# Minibinder mutations against a ProQ/FinO domain protein

The target was a ProQ/FinO domain-containing protein from Hyphomicrobiales.

Target sequence: MNNEQTSKMKPWVTSQGPVPASANDLKKAAAINELLTEPAAILPQQETDPILPFEIGIFEQFSGRLQPKIARIRLRRAVAAYAAAKNYLLACAQPDAMRHDIAGRPTSPVSADDRMAAQLRVTEIRRQRKLQADMAGGTPDIDIGGTQQD

Starting minibinder: PPPEDLSPEELRILIIILLRFMNGDDDDDEDDDVDDEALEMLFKHVPDYPFIRFIYRLFFGDDDQ

Folding the sequences together gives this model.
């Protein structure tokens, strides 16, 4: 029985500086750029490049550069995959995070609500990975004859 | 379990569902008028998860009537 406390997570208040792109982030960024007529400056091209939060409604800007033979659903999937990644969310959760247009120019701060949404998702991702690592580190003698329901 | 806790698998499934409703398949858009009312009903019936809204706004912007 958990405590009834519905404590809200406190917003992060100390900036960690730019969030560098990992190899996985670069792969997802390249998957977006492959669909475009030219690379988007907002996307990282190498591991030293920072991950920049997207402007609200940025899909319209990406769609304006979509190659003629590419279906928009492919672009939506590629953008969503990039924006769902932990490092993108970390960049959005910084207290001084700024949104950027497709050319990489800052346009507006990330709202407090959006910073919290990103922070919550990052925290959940970290918790799931820690849980998986803890379970993988064990070698329990699990009896396969499971007569117990879930 | 708290109702707003979604596993990564459940979040991925919800995002995939949203993407299928936002756009047609790879085929030409010959007969798929995306029904805005169906999209609205999906978002009203899906529990109010900040992450789903976070992604949605990148594609559709802020709420506009």
């Amino acid at each position: 029985m958990n405590n009834e406390q519905t404590s809200k997570m406190k917003p992060w208040v100390t900036s960690q500086g730019p969030v560098p792109a990992s190899a996985n982030d670069l792969k997802k960024a390249a998957a977006i750029n492959e669909l475009l007529t030219e690379p988007a400056a907002i996307l990282p091209q190498q591991e030293t490049d920072p991950i920049l939060p997207f402007e609200i409604g940025i899909f319209e800007q990406f769609s304006g550069r979509l190659q003629p033979k590419i279906a928009r659903i492919r672009l939506r999937r590629a953008v969503a995959a990039y924006a769902a990644a932990k490092n993108y969310l970390l960049a959005c959760a910084q207290p001084d995070a700024m949104r950027h247009d497709i050319a990489g120019r800052p346009t507006s701060p990330v709202s407090a609500d959006d910073r919290m949404a990103a922070q919550l998702r990052v925290t959940e991702i970290r918790r799931q990975r820690k849980l998986q690592a803890d379970m993988a580190g064990g070698t329990p003698d699990i009896d396969i004859g499971g007569t117990q329901q879930d | 379990p708290p109702p707003e806790d979604l596993s990564p698998e459940e979040l991925r499934i919800l995002i995939i569902i949203l993407l299928r409703f936002m756009n047609g398949d790879d085929d030409d858009d010959e007969d798929d008028d995306v029904d805005d009312e169906a999209l609205e009903m999906l978002f009203k019936h899906v529990p109010d998860y900040p992450f789903i809204r976070f992604i949605y706004r990148l594609f559709f912007g802020d709420d506009d009537q």

Every structure and binding effect described here was predicted by computation, not measured.

## L6W

The binder mutation L6W was predicted to leave binding essentially unchanged. Position 6 lay in a loop, where neither leucine nor the larger tryptophan made lasting contact with the target. The starting design remained the current lead.

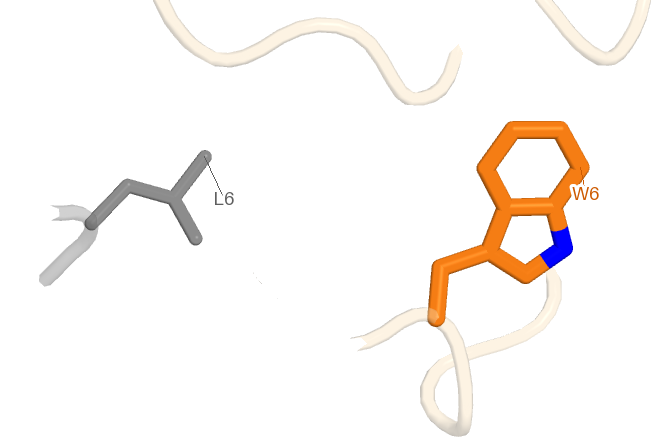
L6W, with the old side chain in gray and the new in orange; target residues, blue in these close-ups, are too distant to appear. Dashes in these pictures mark polar contacts in a single prediction; only those that persist from model to model count as bonds in the text.

## F21W and F54M

Together, F21W and F54M were expected to enhance affinity, and this mutant became the current lead. In binder helix 1, Phe21 had made no steady contact, whereas Trp21 lay against target Ile73, Arg76, Arg77 and Ala80. A broad indole ring can cover both aliphatic side chains and the stems of arginines.

In helix 3, Met54 kept the contacts of Phe54 with target Cys92, Ala117 and Ala118 but gave up Tyr88, Leu89 and Asp114. The pose also shifted, and binder Leu39 reached target Arg76. The tryptophan's packing was a plausible source of the gain, although neither mutation was tested alone.

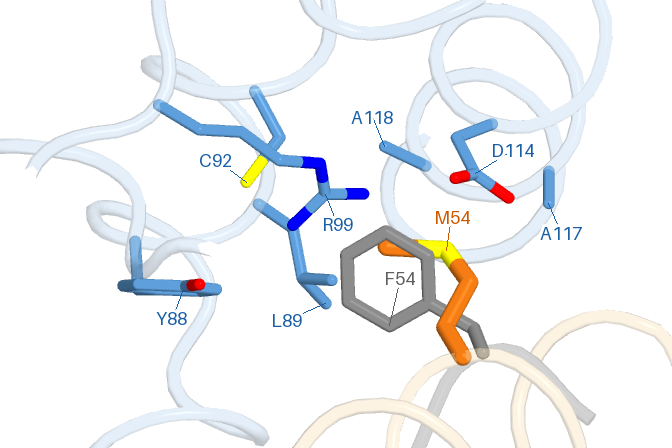
F54M beside target Tyr88, Leu89, Cys92, Asp114, Ala117 and Ala118.

## L19M, D31V, V34I and F59Q

Combining L19M, D31V, V34I and F59Q was predicted to strengthen binding, so all four were carried forward. Binder Phe59, in helix 3, had rested against target Phe59, Arg76, Val79 and Ala80. Gln59 concentrated on Arg76, packing against it and forming hydrogen bonds that included its backbone. A neutral amide can provide such bonds without repelling an arginine.

In a binder loop, Val31 replaced a salt bridge to target Arg77 with packing, and Ile34 preserved the contact with target Ile73. Met19, in helix 1, just grazed target Arg121. Binder Ile55 gained target Ala80, while Met54 lost Cys92. The new hydrogen bonds may have helped, but the gain belonged to the whole set.

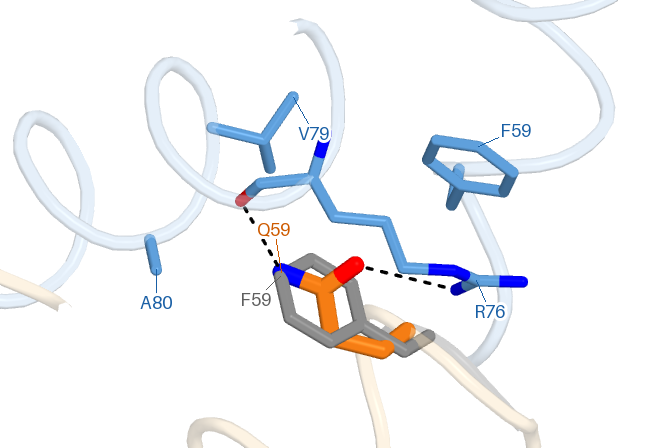
F59Q with target Phe59, Arg76, Val79 and Ala80.

## F51Y

Predicted affinity hardly moved with F51Y, and the current lead stayed. In binder helix 3, Phe51 had touched target Ala84, Leu89 and Arg121, while Tyr51 retained only Arg121. The added hydroxyl may have fitted the nonpolar patch less closely, but at no evident cost.

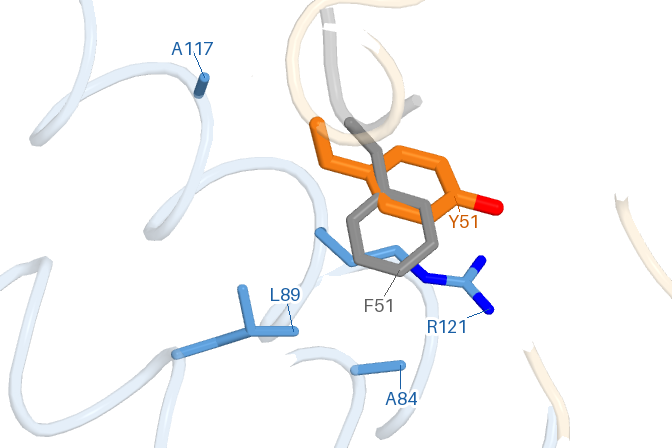
F51Y near target Ala84, Leu89, Ala117 and Arg121.

## L39M and Q59R

The pair L39M and Q59R was expected to reduce affinity sharply and was discarded. No reliable complex emerged, so the new contacts were unknown. Leu39, in binder helix 2, had leaned on target Ile73 and Arg76, and Gln59 had hydrogen-bonded to Arg76. Placing a positive charge beside that arginine seemed the likelier problem, though the methionine could have contributed.

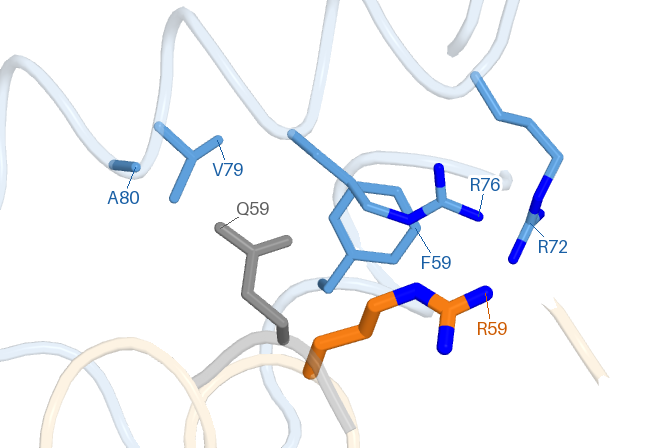
Q59R with target Phe59, Arg72, Arg76, Val79 and Ala80.

## D27E and I52F

With D27E and I52F, binding was predicted to strengthen, making this mutant the current lead. Neither loop position 27 nor position 52 in binder helix 3 engaged the target steadily, before or after. The contacts therefore did not explain the gain.

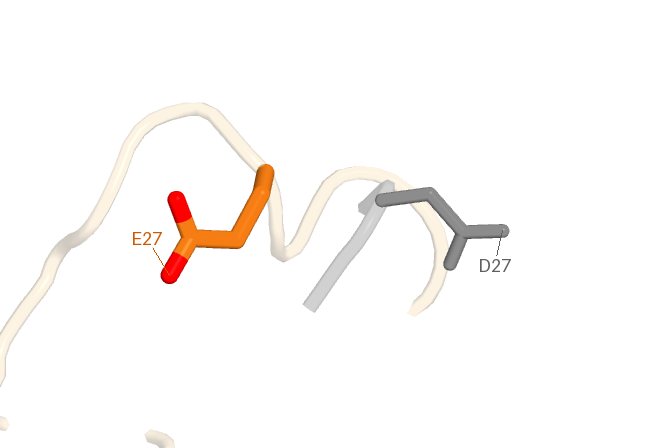
D27E, with no target residue near enough to draw.

## N23A, I34V, Q59F and F60Y

The mutant carrying N23A, I34V, Q59F and F60Y was predicted to weaken binding and was not kept. Binder Phe59 recovered its earlier packing but gave up the glutamine's hydrogen bonds to target Arg76, and binder Ile55 lost target Ala80.

Little else changed: binder position 23 stayed off the target, Val34 brushed Ile73 as isoleucine had, and Tyr60 met Arg76 as phenylalanine had. This suggested, without isolating the effect, that hydrogen bonding at position 59 was worth more than wider nonpolar coverage.

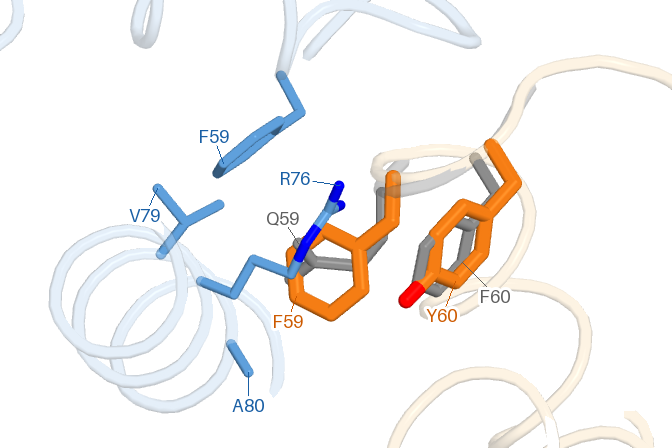
Q59F and F60Y with target Phe59, Arg76, Val79 and Ala80.

## M54H

A large drop in expected affinity followed M54H, which was rejected. In the current lead, binder Met54 lay against target Asp114, Ala117 and Ala118; with histidine, no dependable pose was found. Phenylalanine had been accommodated here, so a ring alone was unlikely to be the obstacle. More probably, the polar imidazole was a poor match for the alanine surface.

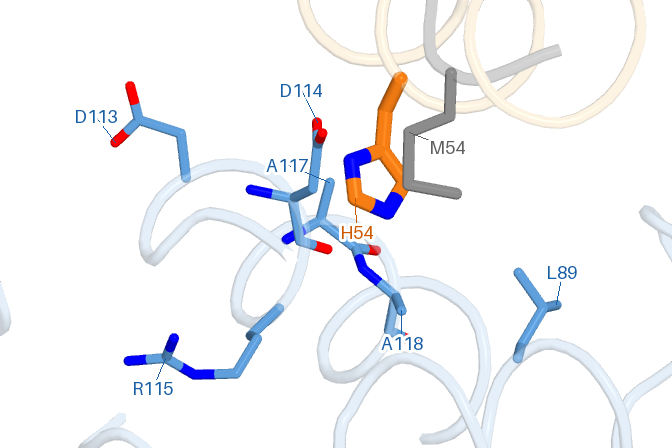
M54H, overlaid on the earlier pose, near target Leu89, Asp114, Ala117 and Ala118.

## M22F, L39Y, F51V and L58F

Introducing M22F, L39Y, F51V and L58F was predicted to weaken binding greatly, and the current lead was retained. The mutant had no trustworthy pose. All four original residues had touched the target: Met22 at Ala80, Leu39 at Ile73 and Arg76, and Phe51 at Ala84, Leu89 and Arg121. Binder Leu58 had packed against target Phe54 while forming backbone hydrogen bonds with target Ile58 and Phe59.

The new aromatic rings may have crowded their sites, and valine may have left a gap, but no single cause could be assigned.

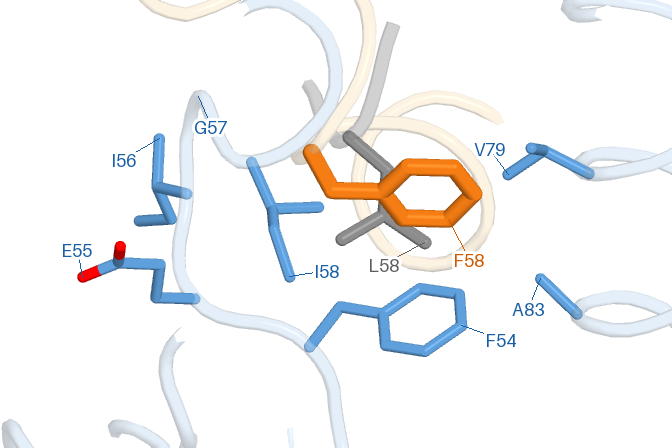
L58F among target Phe54, Ile56, Ile58, Val79 and Ala83.

## P47L

P47L was expected to enhance affinity and joined the current lead. Neither residue at this binder loop position held a contact with the target. Elsewhere, binder Asp26 gained a salt bridge to target Arg77, and binder Ile34 settled against target Ile73. Removing proline's backbone constraint may have let the binder adjust, an indirect benefit.

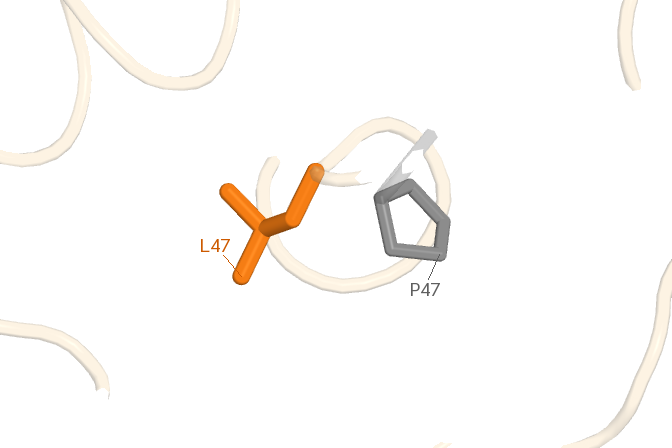
P47L, with no target residue within drawing range.

## R57E

On its own, R57E was expected to reduce affinity severely, so it was dropped. Arg57, in binder helix 3, had packed against target Ile56, made a backbone hydrogen bond with Gly57 and formed a salt bridge with Asp114, despite the nearby positive charge of Arg99. Glu57 kept no steady contact, and the pose shifted. Reversing the charge beside Asp114 plausibly made the original arrangement less favorable.

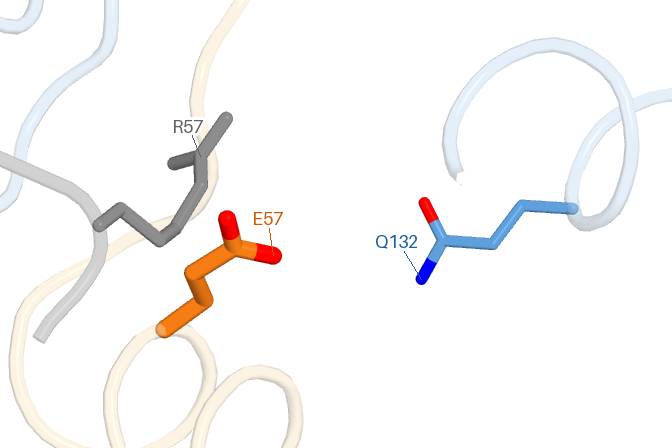
R57E, with the old binder overlaid on the new pose, near target Gln132.

## E10Q and R57E

Pairing E10Q with R57E was also predicted to weaken binding greatly, leaving the current lead in place. No credible complex was obtained. Glu10, in binder helix 1, had made no steady target contact, so losing Arg57 was the more likely cause.

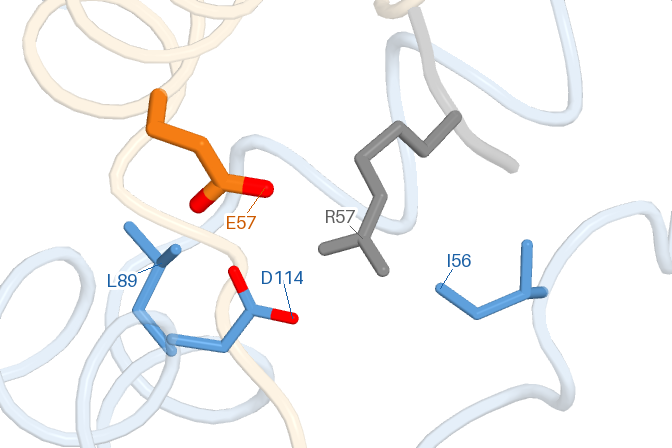
R57E, overlaid on the earlier pose, with target Ile56, Leu89 and Asp114.

## I13E and R57E

For I13E with R57E, expected affinity was about level with the current lead, which was kept. Binder Glu57 preserved the packing on target Ile56 and the backbone bond to Gly57, even with the like-charged Asp114 close by. Binder Met54 regained target Cys92, while Asp26 lost its salt bridge to Arg77.

Position 13, in binder helix 1, stayed off the target, so the contacts did not explain the rescue. The salt bridge from Arg57 was apparently dispensable in some contexts, perhaps helping to hold the pose more than being essential to it.

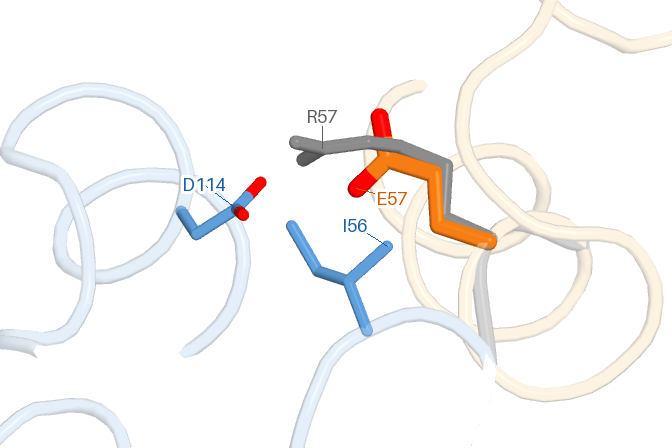
R57E beside target Ile56 and Asp114.

## L39H, F51S, L58D and D62N

Binding was predicted to weaken drastically with L39H, F51S, L58D and D62N, and none was adopted. The mutant could not be placed on the target with confidence. Binder Leu39, Phe51 and Leu58 had all supplied nonpolar packing, whereas Asp62, in a loop, had only skimmed target Ile56. Polar replacements probably spoiled that packing, and burying Asp58 beside target Phe54 would be costly, though the effects were not separated.

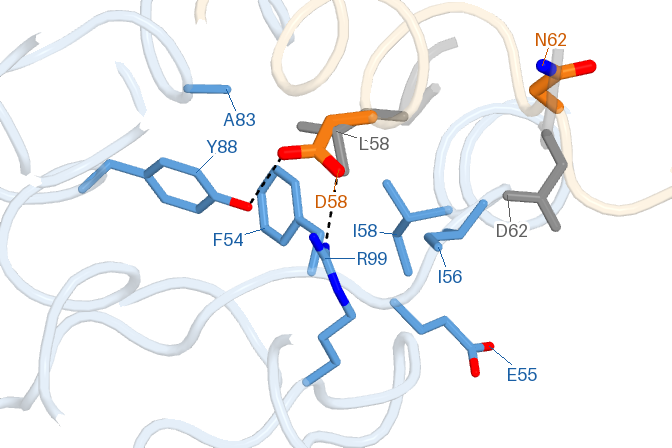
L58D and D62N near target Phe54, Glu55, Ile56, Ile58 and Arg99.

## I16D

I16D made no appreciable difference to predicted binding, and the current lead stood. Neither side chain at this site in binder helix 1 engaged the target steadily, which may explain why a charge was tolerated. Binder Ile34 lost its packing on target Ile73 without an evident penalty.

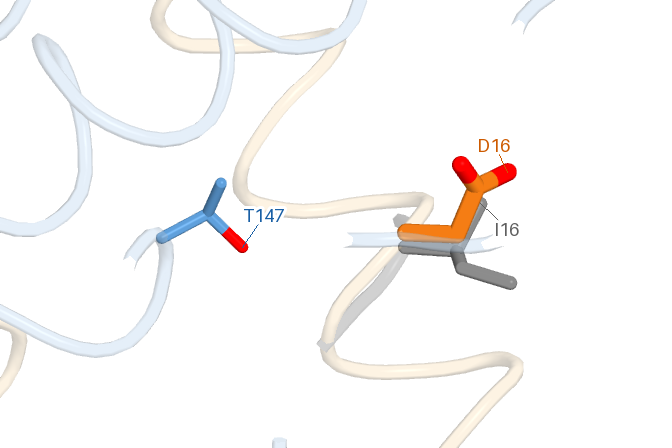
I16D near target Thr147.

## I13R, N23A, E30G and M41E

The combination of I13R, N23A, E30G and M41E left expected affinity much the same and was not carried forward. Binder positions 13 and 41, in helices 1 and 2, remained off the target. Ala23 lost a faint touch on target Gln149, and Gly30, in a loop, gained one on Arg77. The contacts of binder Asp26 with Arg77 and Ile34 with Ile73 both disappeared, suggesting that neither was essential.

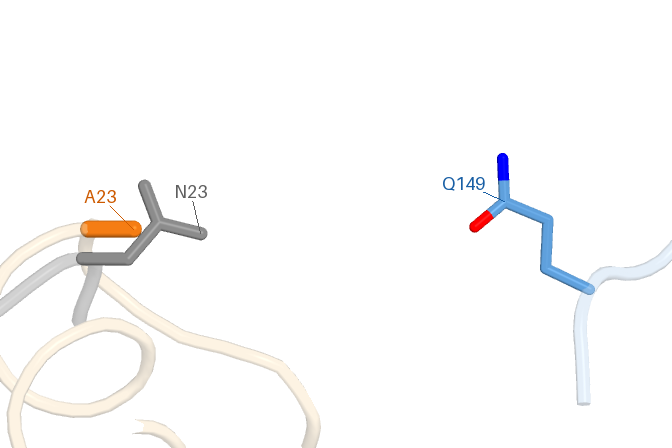
N23A near target Gln149.

## What the target wants from a binder

The best design was the lead established by P47L, which also carried L19M, F21W, D27E, D31V, V34I, I52F, F54M and F59Q. It had a confidently modelled interface and was predicted to bind far more strongly than the starting design.

Final minibinder: PPPEDLSPEELRILIIILMRWMNGDDEDDEVDDIDDEALEMLFKHVLDYPFFRMIYRLQFGDDDQ

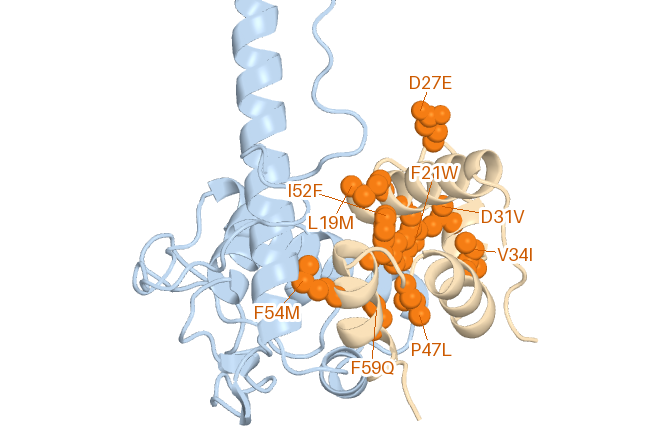
The final complex, with the target pale blue, the binder pale orange and side chains that differ from the start as orange spheres.

The predictions favored an interface built on binder helix 3, with nonpolar side chains facing nonpolar target patches. Phe51 covered target Ala84 and Leu89, with tyrosine tolerated in its place. Met54 covered Ala117 and Ala118, Ile55 met Ala80 and Ala83, and Leu58 met target Phe54. Backbone hydrogen bonds joined binder positions 57 and 58 to target Gly57, Ile58 and Phe59, and arginine was the safer choice at binder position 57, opposite Asp114.

Around target Arg76, the favored designs combined packing from binder Trp21, Leu39 and Phe60 with hydrogen bonds from Gln59. Binder Asp36 added salt bridges to Arg72 and Arg76, although it was never varied.

The predictions argued against histidine at binder position 54 and, in most contexts, glutamate at 57. Less certainly, since these came in combinations, they disfavored arginine at 59, bulky or polar replacements at 39 and 58, and small residues at 51.